The starting design is a nanobody (VHH) modelled against a bacterial RNA polymerase sigma-70 factor, where it sits on a mostly helical surface. All structures and outcomes here are a model's predictions, plausible but never measured.

Target sequence: MGKEEFKRLFDTHFDAIRRYLYYRCSDTELASDVAQDLFTRIWEKQMDIDPLKDKALLYKMASDMIVSKFRRKKIEMNYAGSIVFTNDDSSVSDQVEYEELARKYSSTLVKMPEKQRTAYMMSREESLKYSEIAERLNISVKAVEKRMAGALELLRRELSI

Starting nanobody: QVQLVETGGGLVQTGGSLRLSCKASGRTSRIFTEGWFRQAPGKERDFVAKIEVLPGATTYADSVKGRFTISRDNASNMVYLLMNNLKPEDTAVYYCAAWDLSSPYLDDPDDVAYWGQGTQVTVSS

A model of the two together, with the target as the first chain:
Amino acid sequence: MGKEEFKRLFDTHFDAIRRYLYYRCSDTELASDVAQDLFTRIWEKQMDIDPLKDKALLYKMASDMIVSKFRRKKIEMNYAGSIVFTNDDSSVSDQVEYEELARKYSSTLVKMPEKQRTAYMMSREESLKYSEIAERLNISVKAVEKRMAGALELLRRELSI
Amino acid sequence: QVQLVETGGGLVQTGGSLRLSCKASGRTSRIFTEGWFRQAPGKERDFVAKIEVLPGATTYADSVKGRFTISRDNASNMVYLLMNNLKPEDTAVYYCAAWDLSSPYLDDPDDVAYWGQGTQVTVSS
């Protein structure tokens, strides 16, 4: 793989892989480090990766690497202060009902099973269709639907809806 | 329950701009996604745009990407659709839509939990 081909692969996929790892581990530095290590490994081993056809391979490699890090170090999931984002830059942050809802939402994401949280965040934060999530994670659309149903069920229960 | 009221529709010339507003009232804590559909005469309601209340991500139909912008003011429970470079094919009744957490699909009008009454947008040649 040439330098320009590698740069294209990196520019296409690095941020998506980093966000995926963040959804799994809630640690910004770890997610960035693992994403960098993945692309460093691809370059060092001169791997032939098609940026359009091999998305699932990239996600599988990222998954294997982050799992290895979890086994060696228990990393506490901490979504409370870093997941809840709004486009609202208003000073109306003293809106009590919204702030309480946002805190409950974040705390629910933290305790959500990892597979459910990852599918939910890919759908709602990255606006991916279920077929796109299924392709990236190399699972069936029905499996994505099941994970989403579980995530929505937990959110409804915890937010009293 | 939840009421959605649209304003801002009207007549505009091709290439013009219009901003639609939707105010949500009632039990608005049940709403996690809001958006817009439109229905041209004799056609089904078609998805236009949506915004997640948390975290604020936006999605657009291909036919409006780059021309329409959806935004939300969480404090006032207002959702806006800024429509630029309007074309005659944008002529339709525009409906504000809201989803709660019972719907796993967000681009199907059958899964919308709450509808507004609609506002007419007419784009003249």

Numbering runs sequentially along each chain, not by an antibody scheme. In CDR1, F32 rests against target L101, L159 and I161. In CDR2, L54 lies against target Y98 and Y105, while E52 meets target R124. CDR3 sets its own L101 against target L155 and R156, its Y105 against target Y130, and its L106 against target R124. Take care with L101 and Y105, since both chains have them.

## Round 1: D107→E

Binder D107, in CDR3, has no steady contact with the target. Lengthening it to glutamate is favored by the calculation, and the variant becomes the current lead. E107 keeps the negative charge and also lacks a steady partner at this stage, so the contacts do not explain the gain.

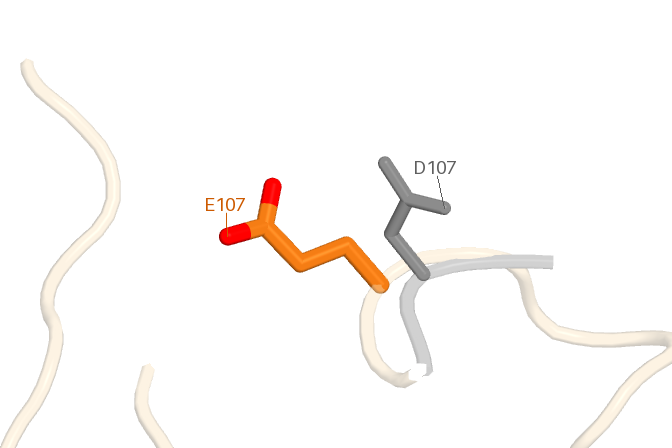
D107→E, with the old side chain gray and the new one orange; target residues, blue in other close-ups, are too distant to appear. Throughout, dashed lines are the polar contacts of just the one model drawn; a bond that most other predictions lack is treated as absent in the text.

## Round 2: E52→Q, Y105→D, L106→P

Binder E52 and L106 both lean on target R124, while binder Y105 touches target Y130 and hydrogen bonds to target E145. The triple substitution scores far below the current lead.

The model cannot place this variant reliably. Losing an aromatic ring, constraining CDR3 with proline and removing a charge near arginine could each contribute.

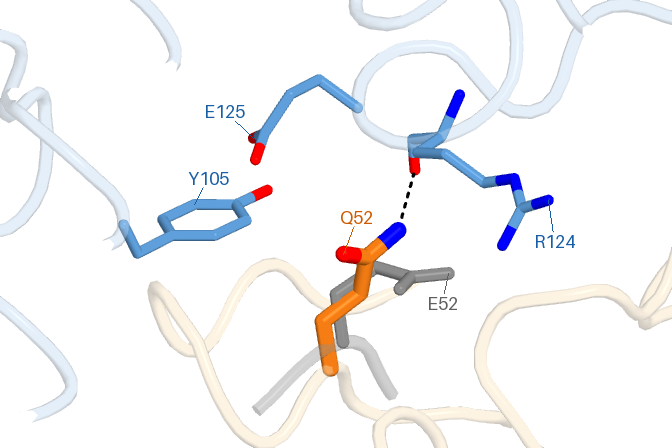
E52→Q, shown with target Y105, R124 and E125.

## Round 3: L54→G, Y105→M, L106→H

Binder L54 sits among target Y98, L101, A102 and Y105, with a backbone hydrogen bond to the last. Binder Y105 contacts target Y130 and E145, and binder L106 contacts target R124. With all three replaced, the modelled interface deteriorates and the lead stands.

The nanobody adopts a different pose. Its G54 only grazes target V84 and T86, its M105 meets target R124, and its H106 touches and hydrogen bonds to target Y130. Glycine may remove a hydrophobic anchor, though its effect cannot be separated from the others.

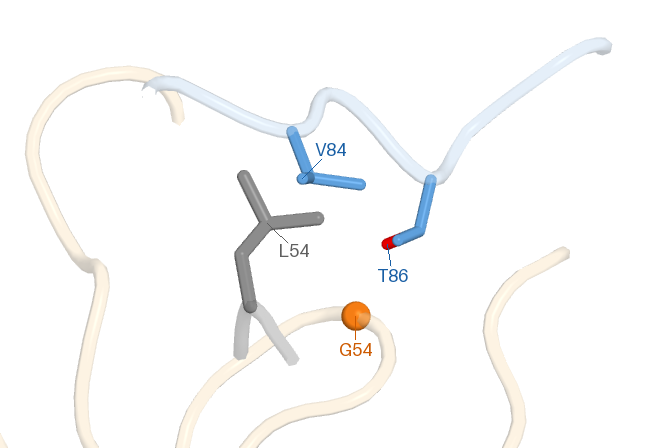
L54→G near target V84 and T86, with the old binder laid onto the new pose.

## Round 4: T33→V, L101→N, L106→F

Binder T33 brushes target R124, which binder L106 contacts more fully. Binder L101 nestles against target L155, R156 and I161, and its backbone hydrogen bonds to that arginine. This combination is strongly disfavored by the calculation and is dropped.

No dependable pose emerges. Polar asparagine seems a poor replacement for leucine on a largely greasy patch, but either companion substitution could also be responsible.

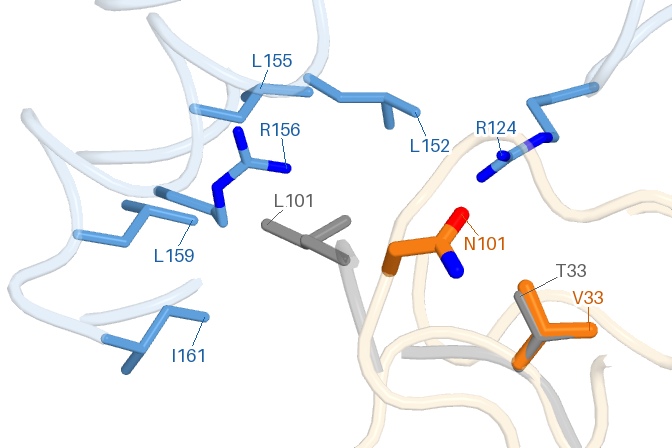
L101→N and T33→V laid onto the earlier pose, with target R124, L152, L155, R156, L159 and I161.

## Round 5: L54→F, P55→S, A57→T

In CDR2, L54 occupies the patch formed by target Y98, L101, A102 and Y105. Binder P55 skims target Y105 and E125, and binder A57 rests on that glutamate. Predicted binding is greatly improved, and all three substitutions carry forward.

F54 covers the same patch with a larger, flatter side chain, while S55 and T57 each hydrogen bond to target E125. The pose shifts: binder F32 reaches target Y105, and binder T33 and K50 hydrogen bond to target R124 and S127, respectively. Some contacts go, including binder E52 with target R124 and binder L101 against target R156. A ring among tyrosines and hydroxyls beside a carboxylate both make chemical sense, but this round cannot divide the credit.

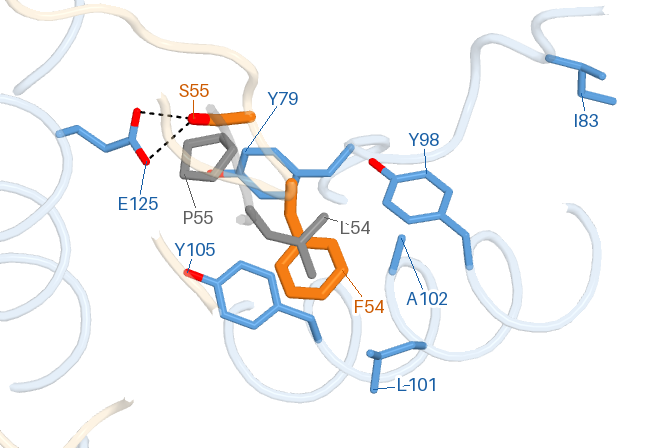
L54→F and P55→S, with target residues including Y98, L101, A102, Y105 and E125.

## Round 6: T33→Y

Binder T33, in CDR1, now hydrogen bonds to target R124. The tyrosine variant is far inferior by the score, so threonine stays. The model finds no convincing placement for it. Tyrosine carries its hydroxyl much farther from the backbone, and its ring probably needs more room than this site offers.

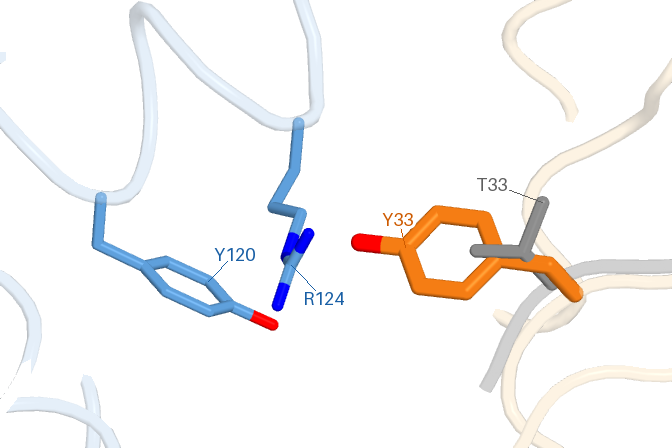
T33→Y, shown with target Y120 and R124.

## Round 7: S55→T, S103→A

Binder S55 hydrogen bonds to target E125, and binder S103 makes only glancing contact with target R124. The pair scores above the current lead and replaces it.

T55 keeps the hydrogen bond and adds packing against target Y79 and E125, plausibly through its extra methyl group. The A103 backbone hydrogen bonds to target R124, which gives up its bonds to binder T33 and D100 but regains contact with binder E52. Binder K50 now touches target S127 without hydrogen bonding to it. The gain could come from either substitution or both.

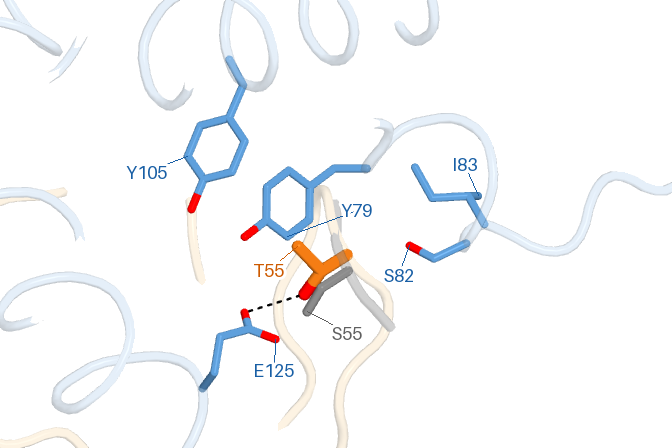
S55→T, with target Y79, S82, I83, Y105 and E125.

## Round 8: F54→L

This substitution restores the original leucine where binder F54 contacts target Y98, L101, A102 and Y105. The modelled interface deteriorates sharply, and phenylalanine is retained.

Leucine touches the same residues, but binder F32 loses target Y105. Because position 54 changes alone, this is good evidence that the ring matters. It likely fills the patch more completely and helps keep F32 seated, so an identical set of neighbours need not mean an equal fit.

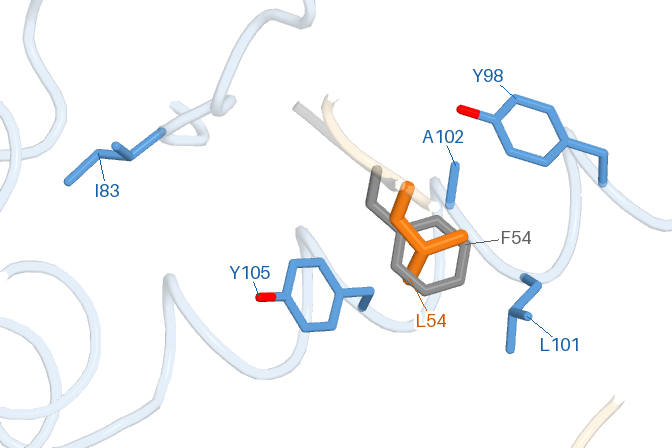
F54→L, with target I83, Y98, L101, A102 and Y105.

## Round 9: F32→W, F54→L

Binder F32 lies against target Y105, L159 and I161, and binder F54 covers the adjoining patch from target Y98 to Y105. Predicted binding is greatly reduced, leaving the lead in place.

There is no trustworthy pose to inspect. F54→L is costly by itself, so we learn only that the larger tryptophan fails to rescue it.

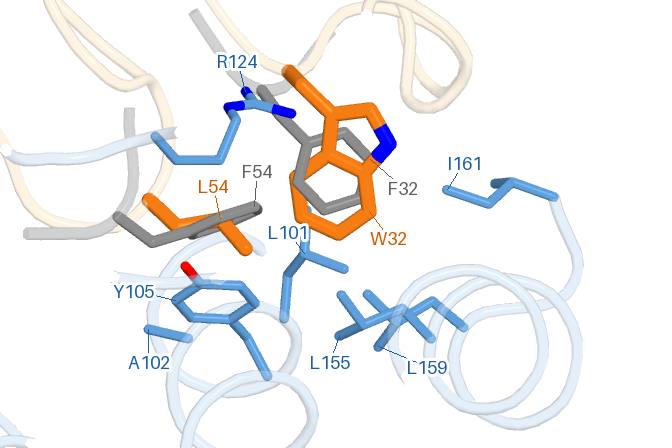
F54→L and F32→W, with target residues including L101, A102, Y105, L159 and I161.

## Round 10: E52→D

Binder E52 rests against target R124, close to the like charge of target E125. The shorter acid scores about level with the current lead and is not adopted.

D52 loses the arginine contact yet remains near target E125. Binder K50 also loses its hydrogen bond to the target R124 backbone and its contact with target S127. These interactions apparently contribute little on balance.

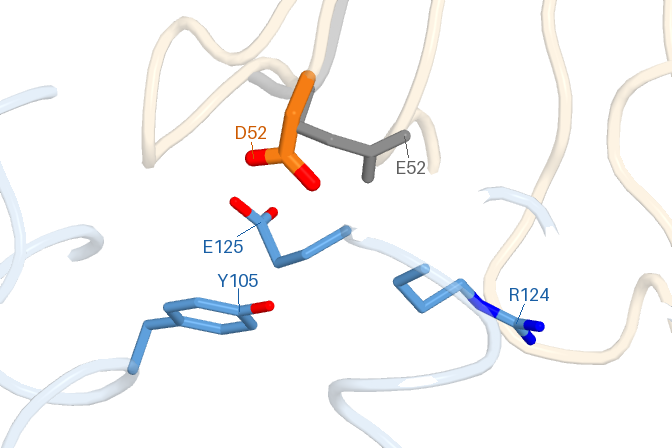
E52→D, shown with target Y105, R124 and E125.

## Round 11: F54→Y

Here a hydroxyl is added to the binder ring that sits among target Y98, L101, A102 and Y105. Predicted binding is essentially unchanged, and the lead keeps F54.

Tyrosine contacts the same residues. Taken with the leucine result, this suggests that the patch rewards an aromatic ring and is indifferent to the hydroxyl.

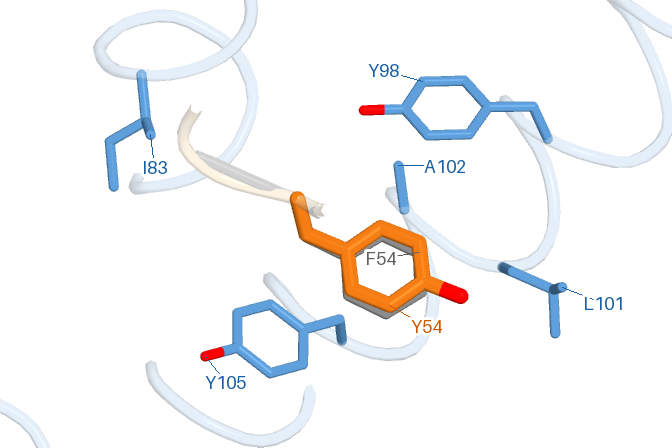
F54→Y, with target I83, Y98, L101, A102 and Y105.

## Round 12: F32→V, E107→Y

Binder F32 contacts target Y105, L159 and I161, while binder E107 by now hydrogen bonds to target S127. The calculation disfavors the double substitution, and neither change is kept.

V32 merely brushes target R124. Y107 lies against target S127 without the hydrogen bond, and binder Y105 loses contact with target L128. Valine is probably too short to reach the hydrophobic patch, although the change at 107 may share the cost.

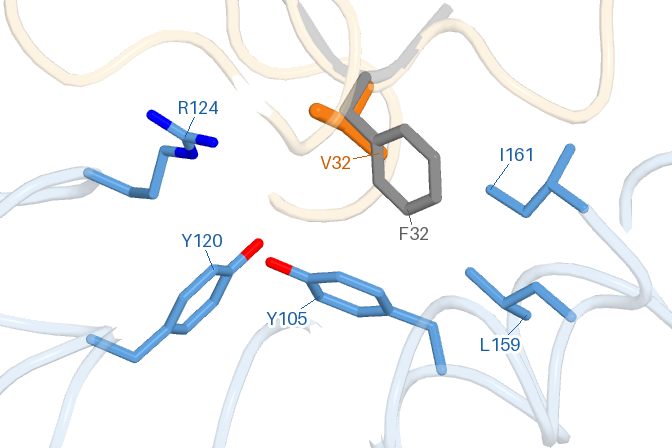
F32→V, with target Y105, Y120, R124, L159 and I161.

## Round 13: V53→P, T57→M

The backbone of binder V53 hydrogen bonds to target Y98, and binder T57 both touches and hydrogen bonds to target E125. The variant scores far below the current lead and is set aside.

Both bonds disappear: P53 hardly reaches target Y98, and M57 keeps only packing with target E125. The pose shifts, and binder F32 comes away from target Y105, L159 and I161. Proline lacks a backbone NH and methionine lacks a hydroxyl, so either could unsettle CDR2.

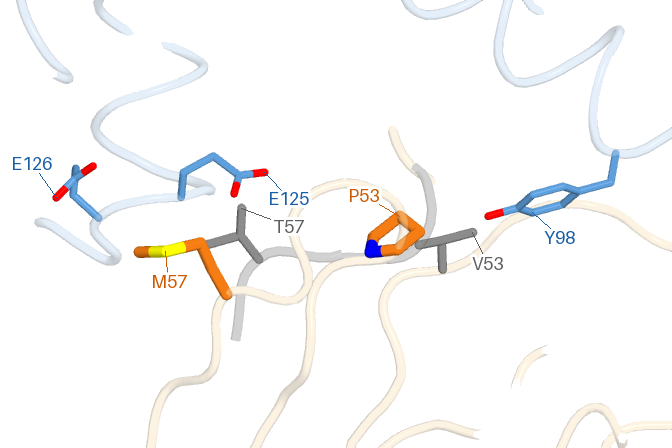
T57→M and V53→P, with target Y98, E125 and E126.

## Round 14: S102→D

Binder S102, in CDR3, lightly touches target R124, L152 and R156. Aspartate is neither favored nor disfavored to any clear degree, so serine remains.

D102 does form a salt bridge with target R156. The cost of stripping water from the two charges may cancel their attraction.

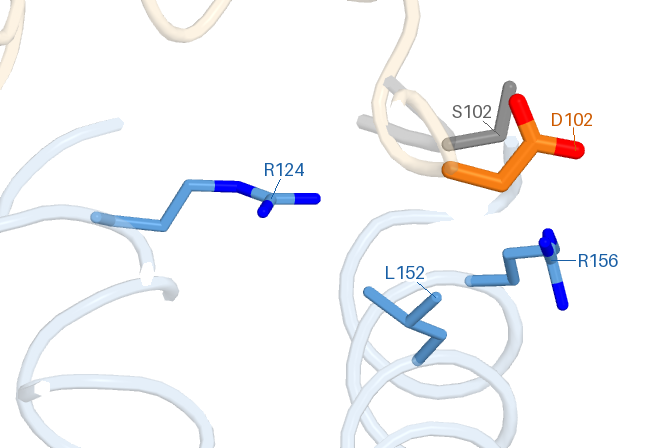
S102→D, with target R124, L152 and R156.

## Round 15: F54→L, P104→F

Binder F54 covers target Y98, L101, A102 and Y105, and binder P104 rests on target Y130. By the score, this variant is far inferior, and the lead holds.

In a shifted pose, L54 keeps the same neighbours. F104 contacts target Y130, A149 and L152 and makes a backbone hydrogen bond to that tyrosine, while binder K50 loses target R124 and S127. The new CDR3 contacts do not appear to make up for the missing ring at 54, and the effect of P104→F alone is unknown.

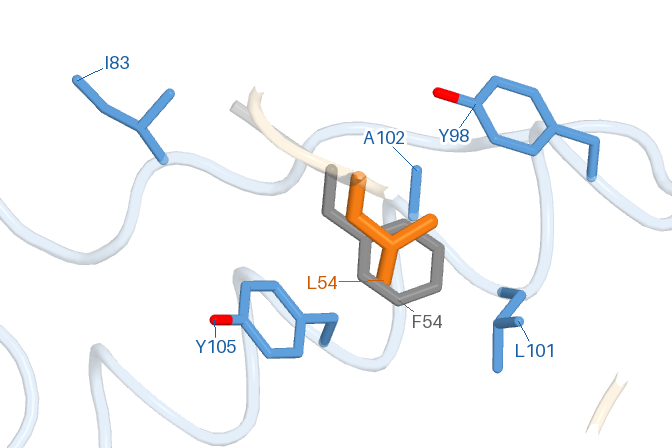
F54→L in the double variant, with target I83, Y98, L101, A102 and Y105.

## The resulting design

The best design overall comes from round 7 and scores far above the start, with a confidently predicted interface. It carries L54→F, P55→T, A57→T, S103→A and D107→E.

Final nanobody: QVQLVETGGGLVQTGGSLRLSCKASGRTSRIFTEGWFRQAPGKERDFVAKIEVFTGTTTYADSVKGRFTISRDNASNMVYLLMNNLKPEDTAVYYCAAWDLSAPYLEDPDDVAYWGQGTQVTVSS

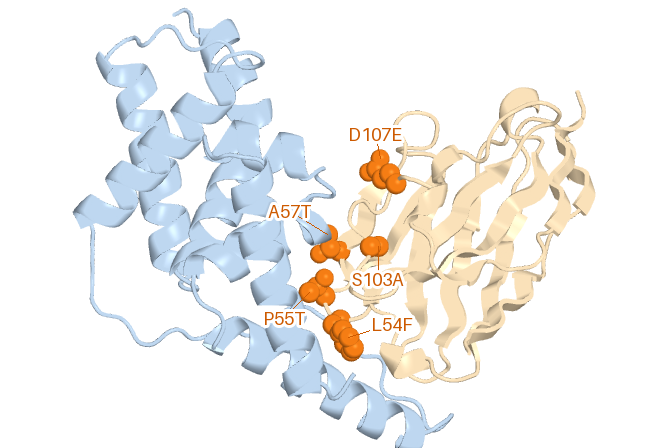
The whole final complex, with the target pale blue, the binder pale orange and side chains that differ from the start as orange spheres.

## What this target wants

The predictions favor aromatic coverage of two adjoining hydrophobic patches. The clearest preference is for phenylalanine or tyrosine at binder position 54, against target Y98, L101, A102 and Y105. Binder F32 covers target Y105, L159 and I161 and looks worth keeping, though it is never changed alone.

Around these, the favored designs offer target E125 small hydroxyl side chains at binder positions 55 and 57, and preserve the backbone bond from binder V53 to target Y98. In CDR3, L101 supplies hydrophobic contact with target Y120, L152 and L155, while the backbones of binder L101 and A103 hold target R124. These preferences rest on combined substitutions. Glutamate at binder 107 is favored over aspartate on its own.

The calculation argues against leucine at binder 54 and a bulky tyrosine at 33. It also disfavors combinations that put proline at 53 or 106, or that replace the hydrophobic residues of CDR3 with polar ones. An added salt bridge to target R156 brings no predicted gain, so aromatic fit and the hydrogen bonds to target E125 look like the better priorities.